# Reshaping a nanobody's interface with a DUF2283 protein

The target is a DUF2283 domain-containing protein from a Dehalococcoidia bacterium.

Target sequence: MQDQRAEYDEARDRLYVQLLDESVDNTVALDDRRSVDYTADGRIVGVQFAKPFAGGINLSGIPLARVVGALILQSGHKFRMVE

Starting nanobody, numbered sequentially like the target: QVQLQESGGGLVEAGGSLRLSCLGSGLTSSLDYVGWFRQAPGKEREFVASIWSDTGETNYADSVKGRFTISRDNAKNTVYLQMSSLKPEDTAVYYCAGFDDDWIIVWGQGTQVTVSS

Folding the sequences together gives this model.
């Protein structure tokens, strides 16, 4: 069982959803609020959301969005989902 | 408009059992994912258990594994949390929450569970 989780940094209003406990090789920005971290062989390490409390969370186009969404809900924080 | 309503909370002695229900109403489609959460006074809300509607796959917080069981009855649009071997540390307001395939998140209003020693 992987140690998958969502961690919210309240002071910075920043959310990271970790899918793998591995080194990040490269990061792909989807836009100014969302980026995806990858291993060297192309597996997803995690997803970063900027200002999710202030601006909401958009899951459109996020790889493994069902898993990411479930982990966000499991964090217990009441984020607004947006398009 | 989707609404979730918890019921079944109450006062129970340590070692006892309780079953919570999460009834969905106003649904034209079922939620894809439903979870139970709890919040004790002065603490952050924490995850308890979850279930996926399509696969039935479940997940549990380590603190409740082996004591709590989540299940669903799709015909009644209800998700249950069977709690056994209750401890005073389980005292909290319990919430159900979920989302659909459009990522609409719905939270219930909560039900109090109090476990006395």

Every structure and every verdict on binding here comes from computation, with no experimental measurement behind it.

## CDR1 and the target helix

The first trial gives the nanobody serine in place of Tyr33 in CDR1, valine in place of Ser50 in CDR2 and tyrosine in place of Gly98 in CDR3. Predicted binding is weaker, so the starting design remains the template, the best design so far on which each trial builds.

Tyr33 lies against the target's helical residues Ala70 and Leu73 and hydrogen-bonds to its Gln74, while Ser50 and Gly98 only graze this helix. Losing the ring could be costly, but the variant cannot be placed reliably, and any of the three changes may be responsible.

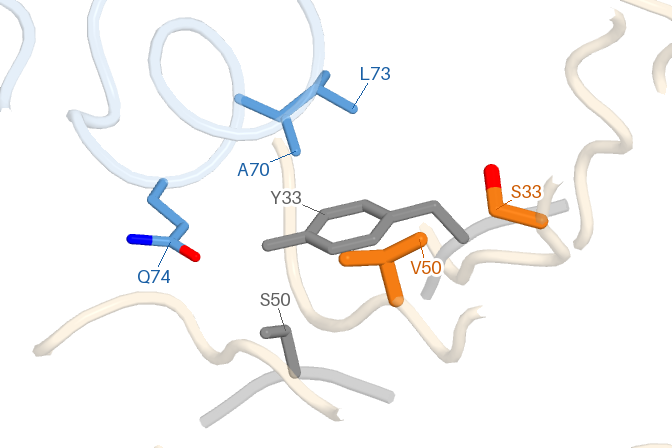
Serine in place of Tyr33 and valine in place of Ser50, with old side chains in gray, new ones in orange and the target's Ala70, Leu73 and Gln74 in blue. These views use one predicted model apiece and draw its polar contacts as dashes; a bond that most other predictions lack is treated as absent in the text.

The second trial combines phenylalanine in place of Tyr33 with leucine in place of Phe99 and arginine in place of Asp101, both in CDR3. By the model, this variant is less likely to bind. In the template, Phe99 covers the target's Gly69, Ala70 and Leu73, whereas Asp101 has no lasting contact. Two aromatic residues facing the same helix change together, and without a dependable structure their effects cannot be told apart.

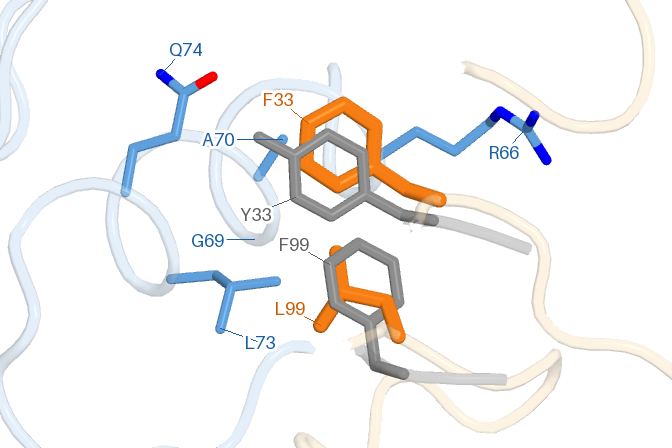
Leucine in place of Phe99 and phenylalanine in place of Tyr33, beside the target's Gly69, Ala70, Leu73 and Gln74.

The third trial tests asparagine in place of Tyr33 alone, and the change is predicted to destabilize the complex. Asparagine can form hydrogen bonds, but it is much shorter than tyrosine. Although its placement is uncertain, it probably cannot both cover the target's Ala70 and Leu73 and reach Gln74.

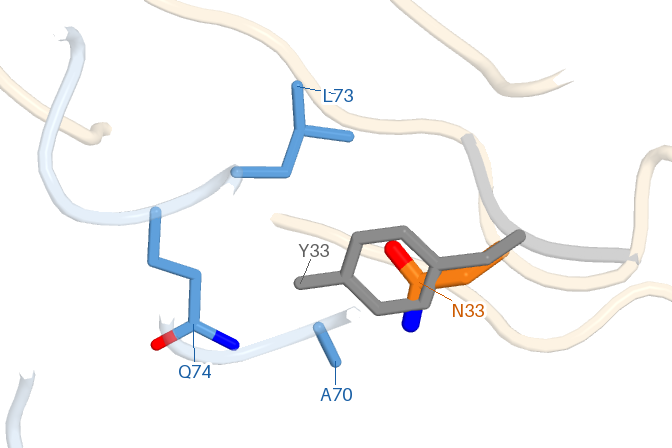
Asparagine in place of Tyr33, overlaid on the template's pose near the target's Ala70, Leu73 and Gln74.

## CDR3 and the nonpolar surface it faces

The fourth trial puts valine in place of Asp102, phenylalanine in place of Trp103 and threonine in place of Ile105. Predicted binding is stronger, and all three changes enter the template.

Trp103 rests on the target's Leu59, Ala65, Arg66 and Gly69, and phenylalanine keeps the first three of these contacts. Thr105 meets the target's Met81 as isoleucine does, and position 102 has no consistent partner before or after. A smaller ring seems sufficient for this largely nonpolar patch, but no single change can take the credit.

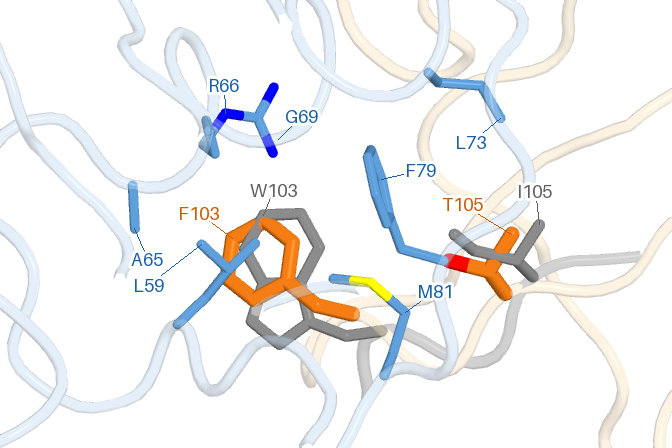
Phenylalanine in place of Trp103 and threonine in place of Ile105, with target residues including Leu59, Ala65, Arg66, Gly69 and Met81.

In the fifth trial, aspartate in place of Ile104 is predicted to stabilize the complex and is carried forward. Isoleucine only brushes the target's Glu83, and aspartate makes no persistent contact. Elsewhere, the nanobody's framework Arg45 stops pressing against the target's Lys78. Easing that meeting of positive charges, or removing a little-used hydrophobic side chain, might help, but the contacts give no clear explanation.

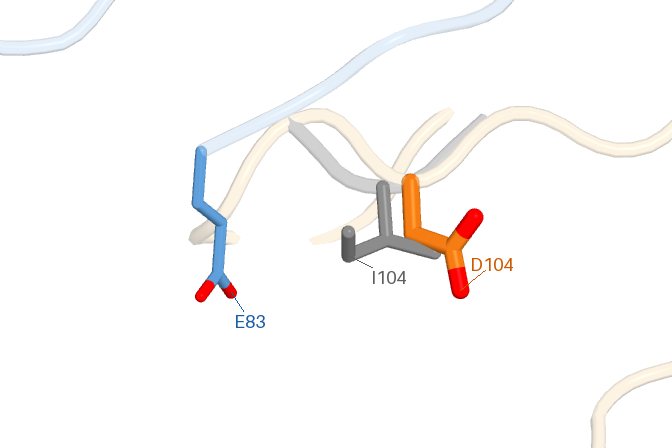
Aspartate in place of Ile104, near the target's Glu83.

With valine in place of Gly98, the sixth trial makes predicted binding much weaker. Glycine sits at the edge of contact with the target's Leu73, and the valine variant has no trustworthy pose. A branched side chain may crowd its neighbors, or the loop may need a backbone shape that glycine adopts more easily.

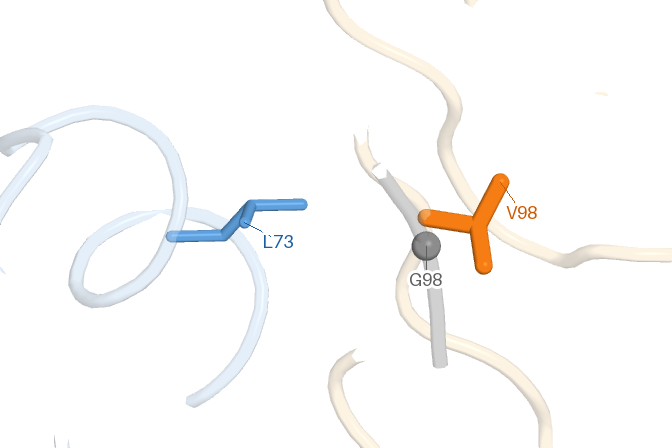
Valine in place of Gly98, beside the target's Leu73.

The seventh trial introduces isoleucine in place of Ser53 in CDR2, leucine in place of Phe99 and lysine in place of Val102. The model finds the result less likely to bind.

Positions 53 and 102 engage the target in neither version. Leu99 keeps the target's Gly69 and Ala70 but loses Leu73. The nanobody's Phe103, which reaches the target's Gly69 in the current template, also loses that contact, while framework Phe37 gains one with the target's Gly76. Thinner coverage of the helix is a plausible cause, though this trial does not isolate it.

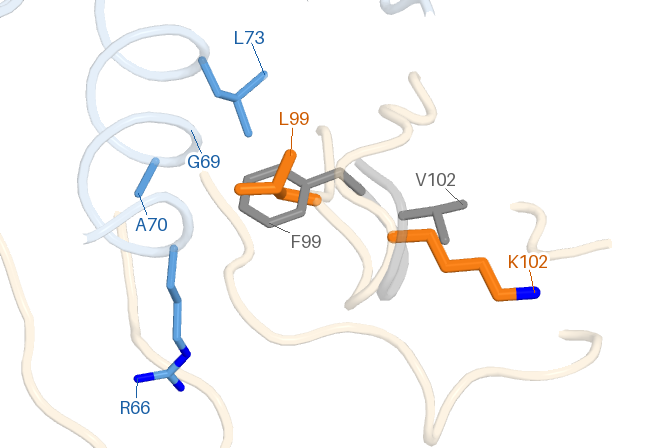
Leucine in place of Phe99 and lysine in place of Val102, with the target's Arg66, Gly69, Ala70 and Leu73.

## The aromatic residues along the helix

The eighth trial brings isoleucine in place of Ser30 in CDR1, phenylalanine in place of Tyr33 and arginine in place of Asp101. Together they are predicted to destabilize the complex severely. Of the original residues, only Tyr33 holds a steady contact, and phenylalanine lacks its hydroxyl for bonding to the target's Gln74. That may contribute, but no reliable structure emerges to explain so large a loss.

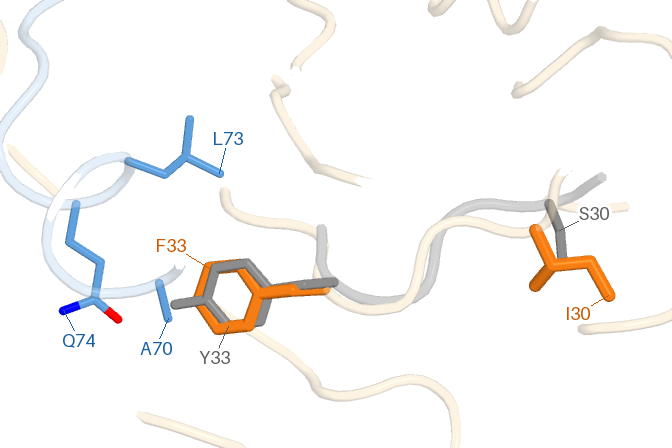
Phenylalanine in place of Tyr33 and isoleucine in place of Ser30, with the target's Ala70, Leu73 and Gln74.

In the ninth trial, the nanobody takes leucine in place of Trp52, arginine in place of Gly98 and tryptophan in place of Phe99. It is far less likely to bind, by the model. Trp52 of CDR2 normally lies across the target's Arg66 and Ala70, next to the patch under Phe99. The changes remove one ring system, enlarge another and add a long, charged side chain near the target's Leu73. Any could spoil the fit, and the new arrangement is unresolved.

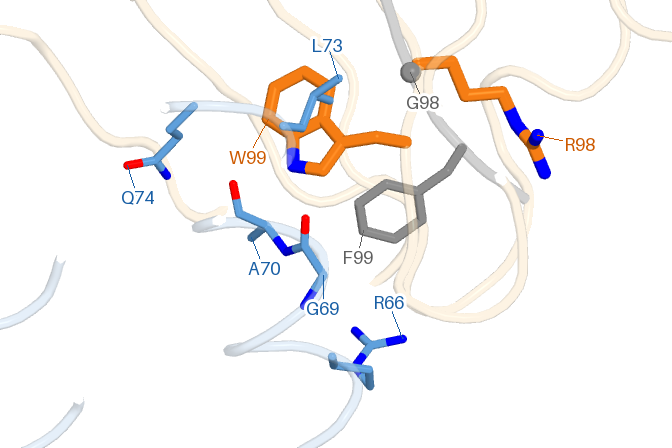
Tryptophan in place of Phe99 and arginine in place of Gly98, overlaid on the template's pose by the target's Arg66, Gly69, Ala70, Leu73 and Gln74.

The tenth trial uses proline in place of Asp32, arginine in place of Tyr33 and isoleucine in place of Phe103, and predicted binding is far weaker. In this template, Asp32 only skims the target's Arg66, while Tyr33 and Phe103 both present rings to the target. Proline may distort CDR1, and neither arginine nor isoleucine supplies an aromatic face. These remain guesses, since the model settles on no convincing pose.

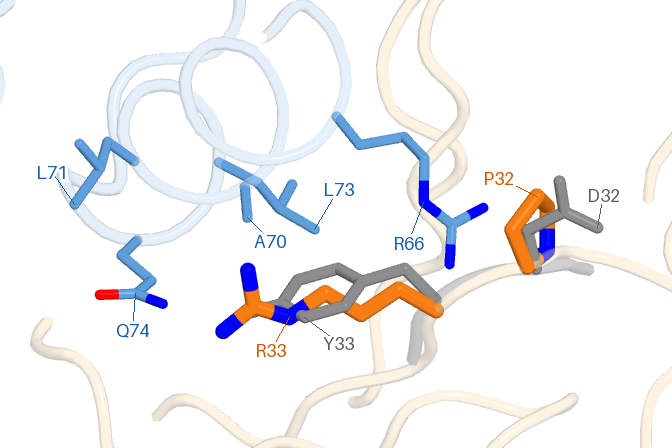
Arginine in place of Tyr33 and proline in place of Asp32, overlaid on the template's pose by the target's Arg66, Ala70, Leu71, Leu73 and Gln74.

## Around the target's Leu73 and Gln74

The eleventh trial puts lysine in place of Asn59 in the nanobody's CDR2. The design is more likely to bind, by the model, and becomes the template. Asparagine scarcely reaches the target's Gln74, whereas lysine lies against it and forms a hydrogen bond. Length probably matters here, since lysine offers a hydrocarbon stem for packing and a hydrogen-bond donor at its tip.

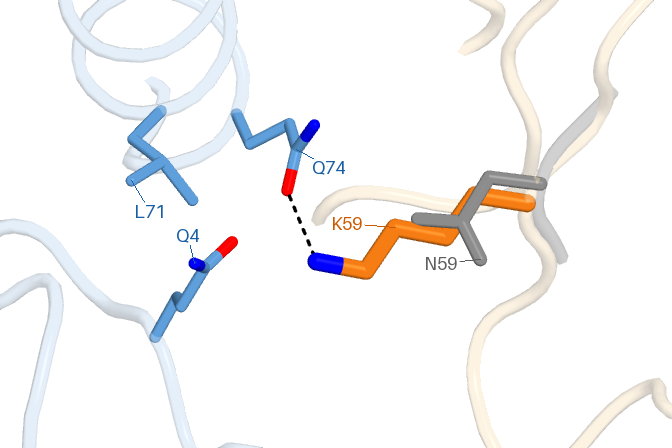
Lysine in place of Asn59, with the target's Gln4, Leu71 and Gln74.

Leucine in place of Phe99 returns by itself in the twelfth trial, and predicted binding is much weaker. Again position 99 loses the target's Leu73, and Phe103 loses the target's Gly69. The nanobody's Ala97 and Thr105 now meet that leucine, but evidently do not compensate. The broad ring appears to span the helix in a way that a smaller hydrophobic side chain cannot.

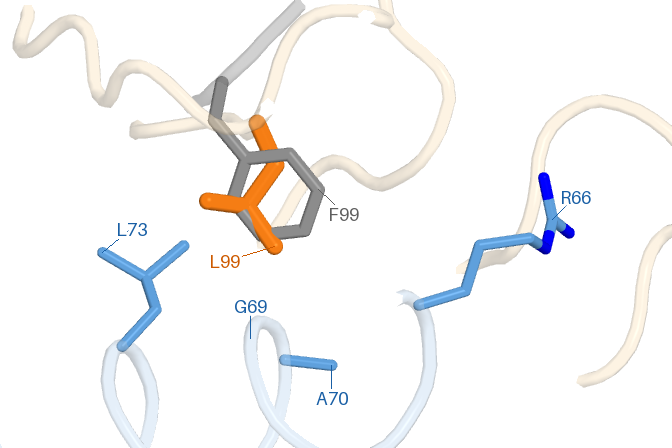
Leucine in place of Phe99, facing the target's Arg66, Gly69, Ala70 and Leu73.

The thirteenth trial isolates phenylalanine in place of Tyr33, which is predicted to destabilize the complex. The ring still covers the target's Ala70 and Leu73 and touches Gln74, but the hydrogen bond is gone. The nanobody's Lys59 also loses both its bond and its packing with that glutamine. The tyrosine hydroxyl may therefore hold the glutamine where lysine can engage it.

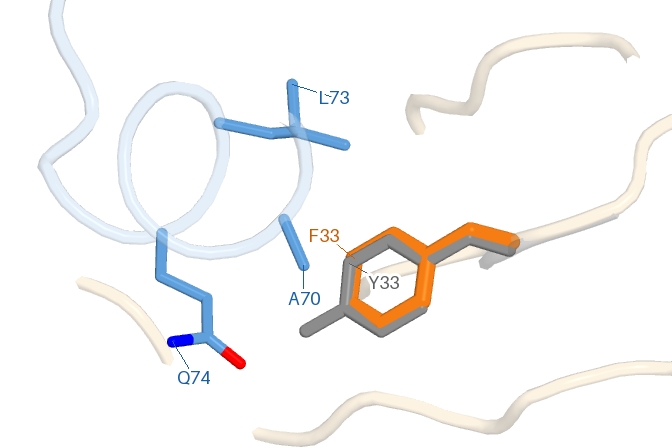
Phenylalanine in place of Tyr33, facing the target's Ala70, Leu73 and Gln74.

The fourteenth trial joins phenylalanine in place of Tyr33, aspartate in place of Thr55 in CDR2 and leucine in place of Phe99. The model makes this design far less likely to bind. The target's Gln74 loses its hydrogen bonds to positions 33 and 59, Leu99 retains only the target's Gly69, and Phe103 slips off that same glycine. These losses echo the single changes, though position 55, with no stable contact in either form, may also contribute.

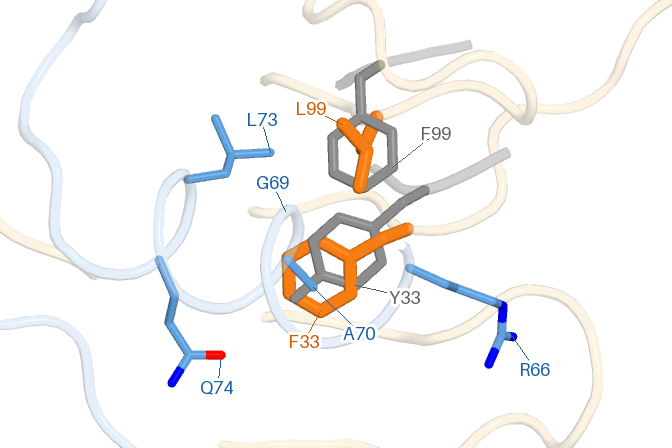
Leucine in place of Phe99 and phenylalanine in place of Tyr33, along the target's Arg66, Gly69, Ala70, Leu73 and Gln74.

In the fifteenth trial, asparagine in place of Ala97 is predicted to destabilize the complex greatly. Alanine sits at the base of CDR3, in light contact with the target's Leu73. The variant cannot be positioned with confidence, but a larger, polar group may fit poorly beside that leucine. As with Gly98, a faint contact does not mean a residue is free to change.

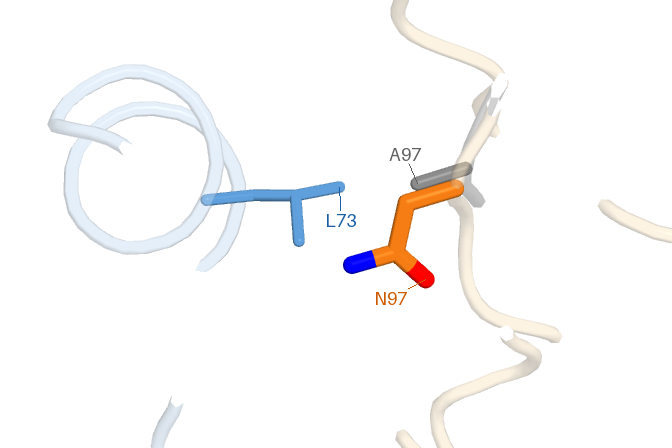
Asparagine in place of Ala97, beside the target's Leu73.

## The edges of the interface

The sixteenth trial tests aspartate in place of Thr55 on its own. Predicted binding is much weaker. Neither residue has a regular partner on the target, so the contacts do not explain the result. One possibility is that another negative charge beside the nanobody's Asp54 unsettles CDR2.

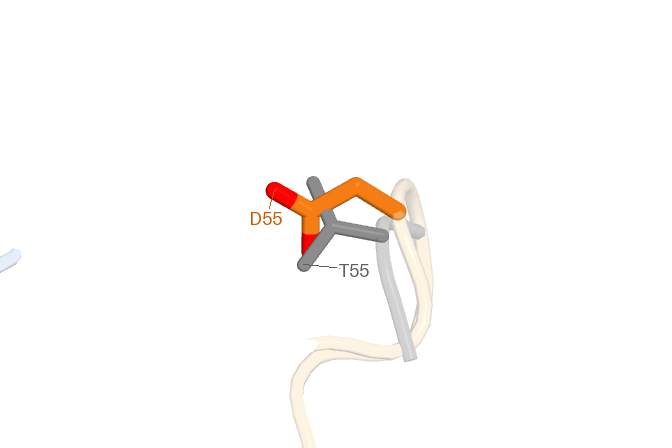
Aspartate in place of Thr55, with no target residue close enough to be drawn.

Tyrosine in place of Asp32, the seventeenth trial, leaves the nanobody less likely to bind, by the model. In the current template, this CDR1 aspartate forms a salt bridge with the target's Arg66, which tyrosine merely grazes. The added bulk seems a poor exchange for a complementary charge.

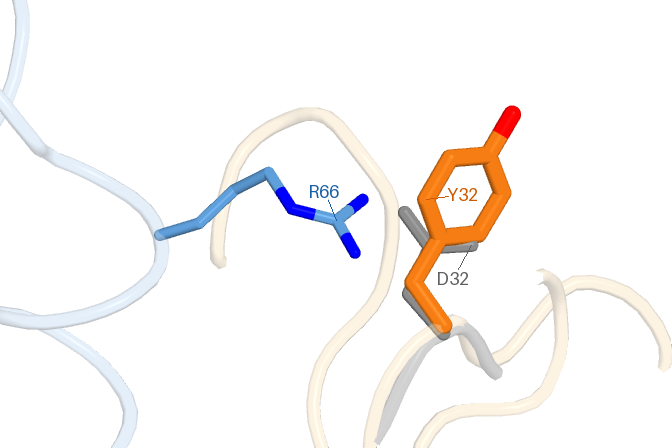
Tyrosine in place of Asp32, near the target's Arg66.

The eighteenth trial sets tyrosine in place of Thr105 in CDR3, and predicted binding is weaker. Threonine only lightly touches the target's Leu73 and Met81. Tyrosine presses on both and on the target's Gly69, also hydrogen-bonding to that glycine's backbone. However, the nanobody's Phe103 loses its own contact with the glycine, suggesting that the new ring gains ground at a neighbor's expense.

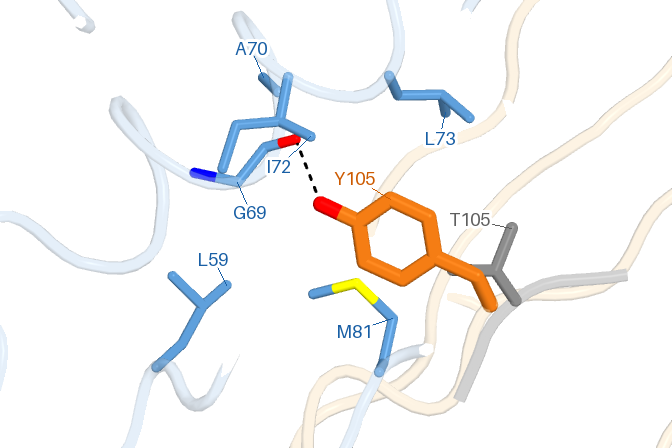
Tyrosine in place of Thr105, among target residues including Gly69, Leu73 and Met81.

In the nineteenth trial, serine in place of Val102 is predicted to stabilize the complex, and the change is kept. Valine has no sustained contact, while serine just reaches the target's Val82 and Glu83. Elsewhere, the nanobody's Phe99, Phe103 and Trp107 gain contacts with the target's Met81, Glu83 and Gly76, respectively. A small polar residue may let CDR3 settle closer to the target's C-terminal stretch.

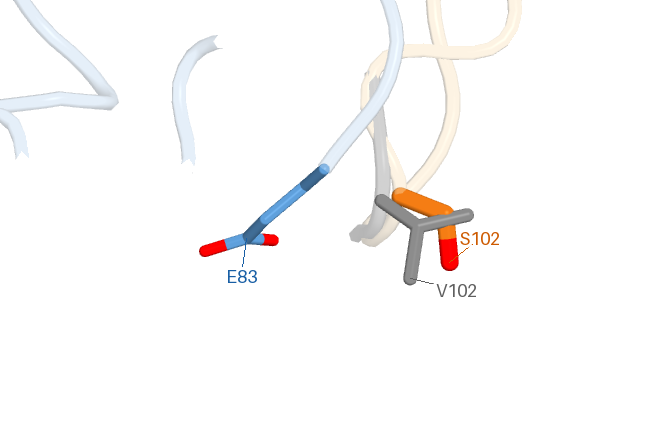
Serine in place of Val102, near the target's Glu83.

## The interface as a whole

This design is the best overall, with a confidently modelled interface and far stronger predicted binding than the starting nanobody. It carries Lys59, Ser102, Phe103, Asp104 and Thr105.

Final sequence: QVQLQESGGGLVEAGGSLRLSCLGSGLTSSLDYVGWFRQAPGKEREFVASIWSDTGETKYADSVKGRFTISRDNAKNTVYLQMSSLKPEDTAVYYCAGFDDSFDTVWGQGTQVTVSS

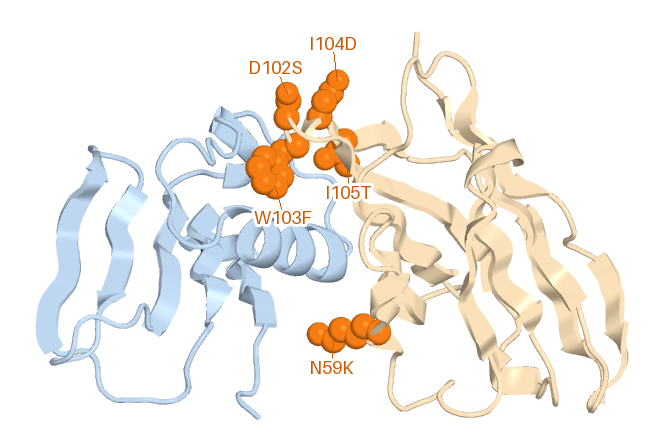
The whole final complex, with the target in pale blue, the nanobody in pale orange and side chains that differ from the start as orange spheres.

The predictions favor a binder that covers the target's helix from Ala65 to Gln74 with aromatic side chains. Single changes support tyrosine at nanobody position 33, for its ring and hydroxyl, and phenylalanine over leucine at 99. Trp52 and Phe103 extend that cover, though neither is tested alone. Framework Phe37, Phe47 and Trp107, never varied, surround the target's Leu73 and Gln74.

Around this core, the predictions favor specific polar partners. The target's Gln74 takes hydrogen bonds from the nanobody's Tyr33 and long-reaching Lys59, and the target's Arg66 forms salt bridges with the nanobody's Asp32 and Asp54. In CDR3, serine is preferred to valine at 102, and aspartate to isoleucine at 104.

The changes to avoid, by the model, are larger side chains at Ala97 and Gly98, a bulky ring at Thr105, aspartate at Thr55, and loss of the Asp32 charge, the Tyr33 hydroxyl or the Phe99 ring.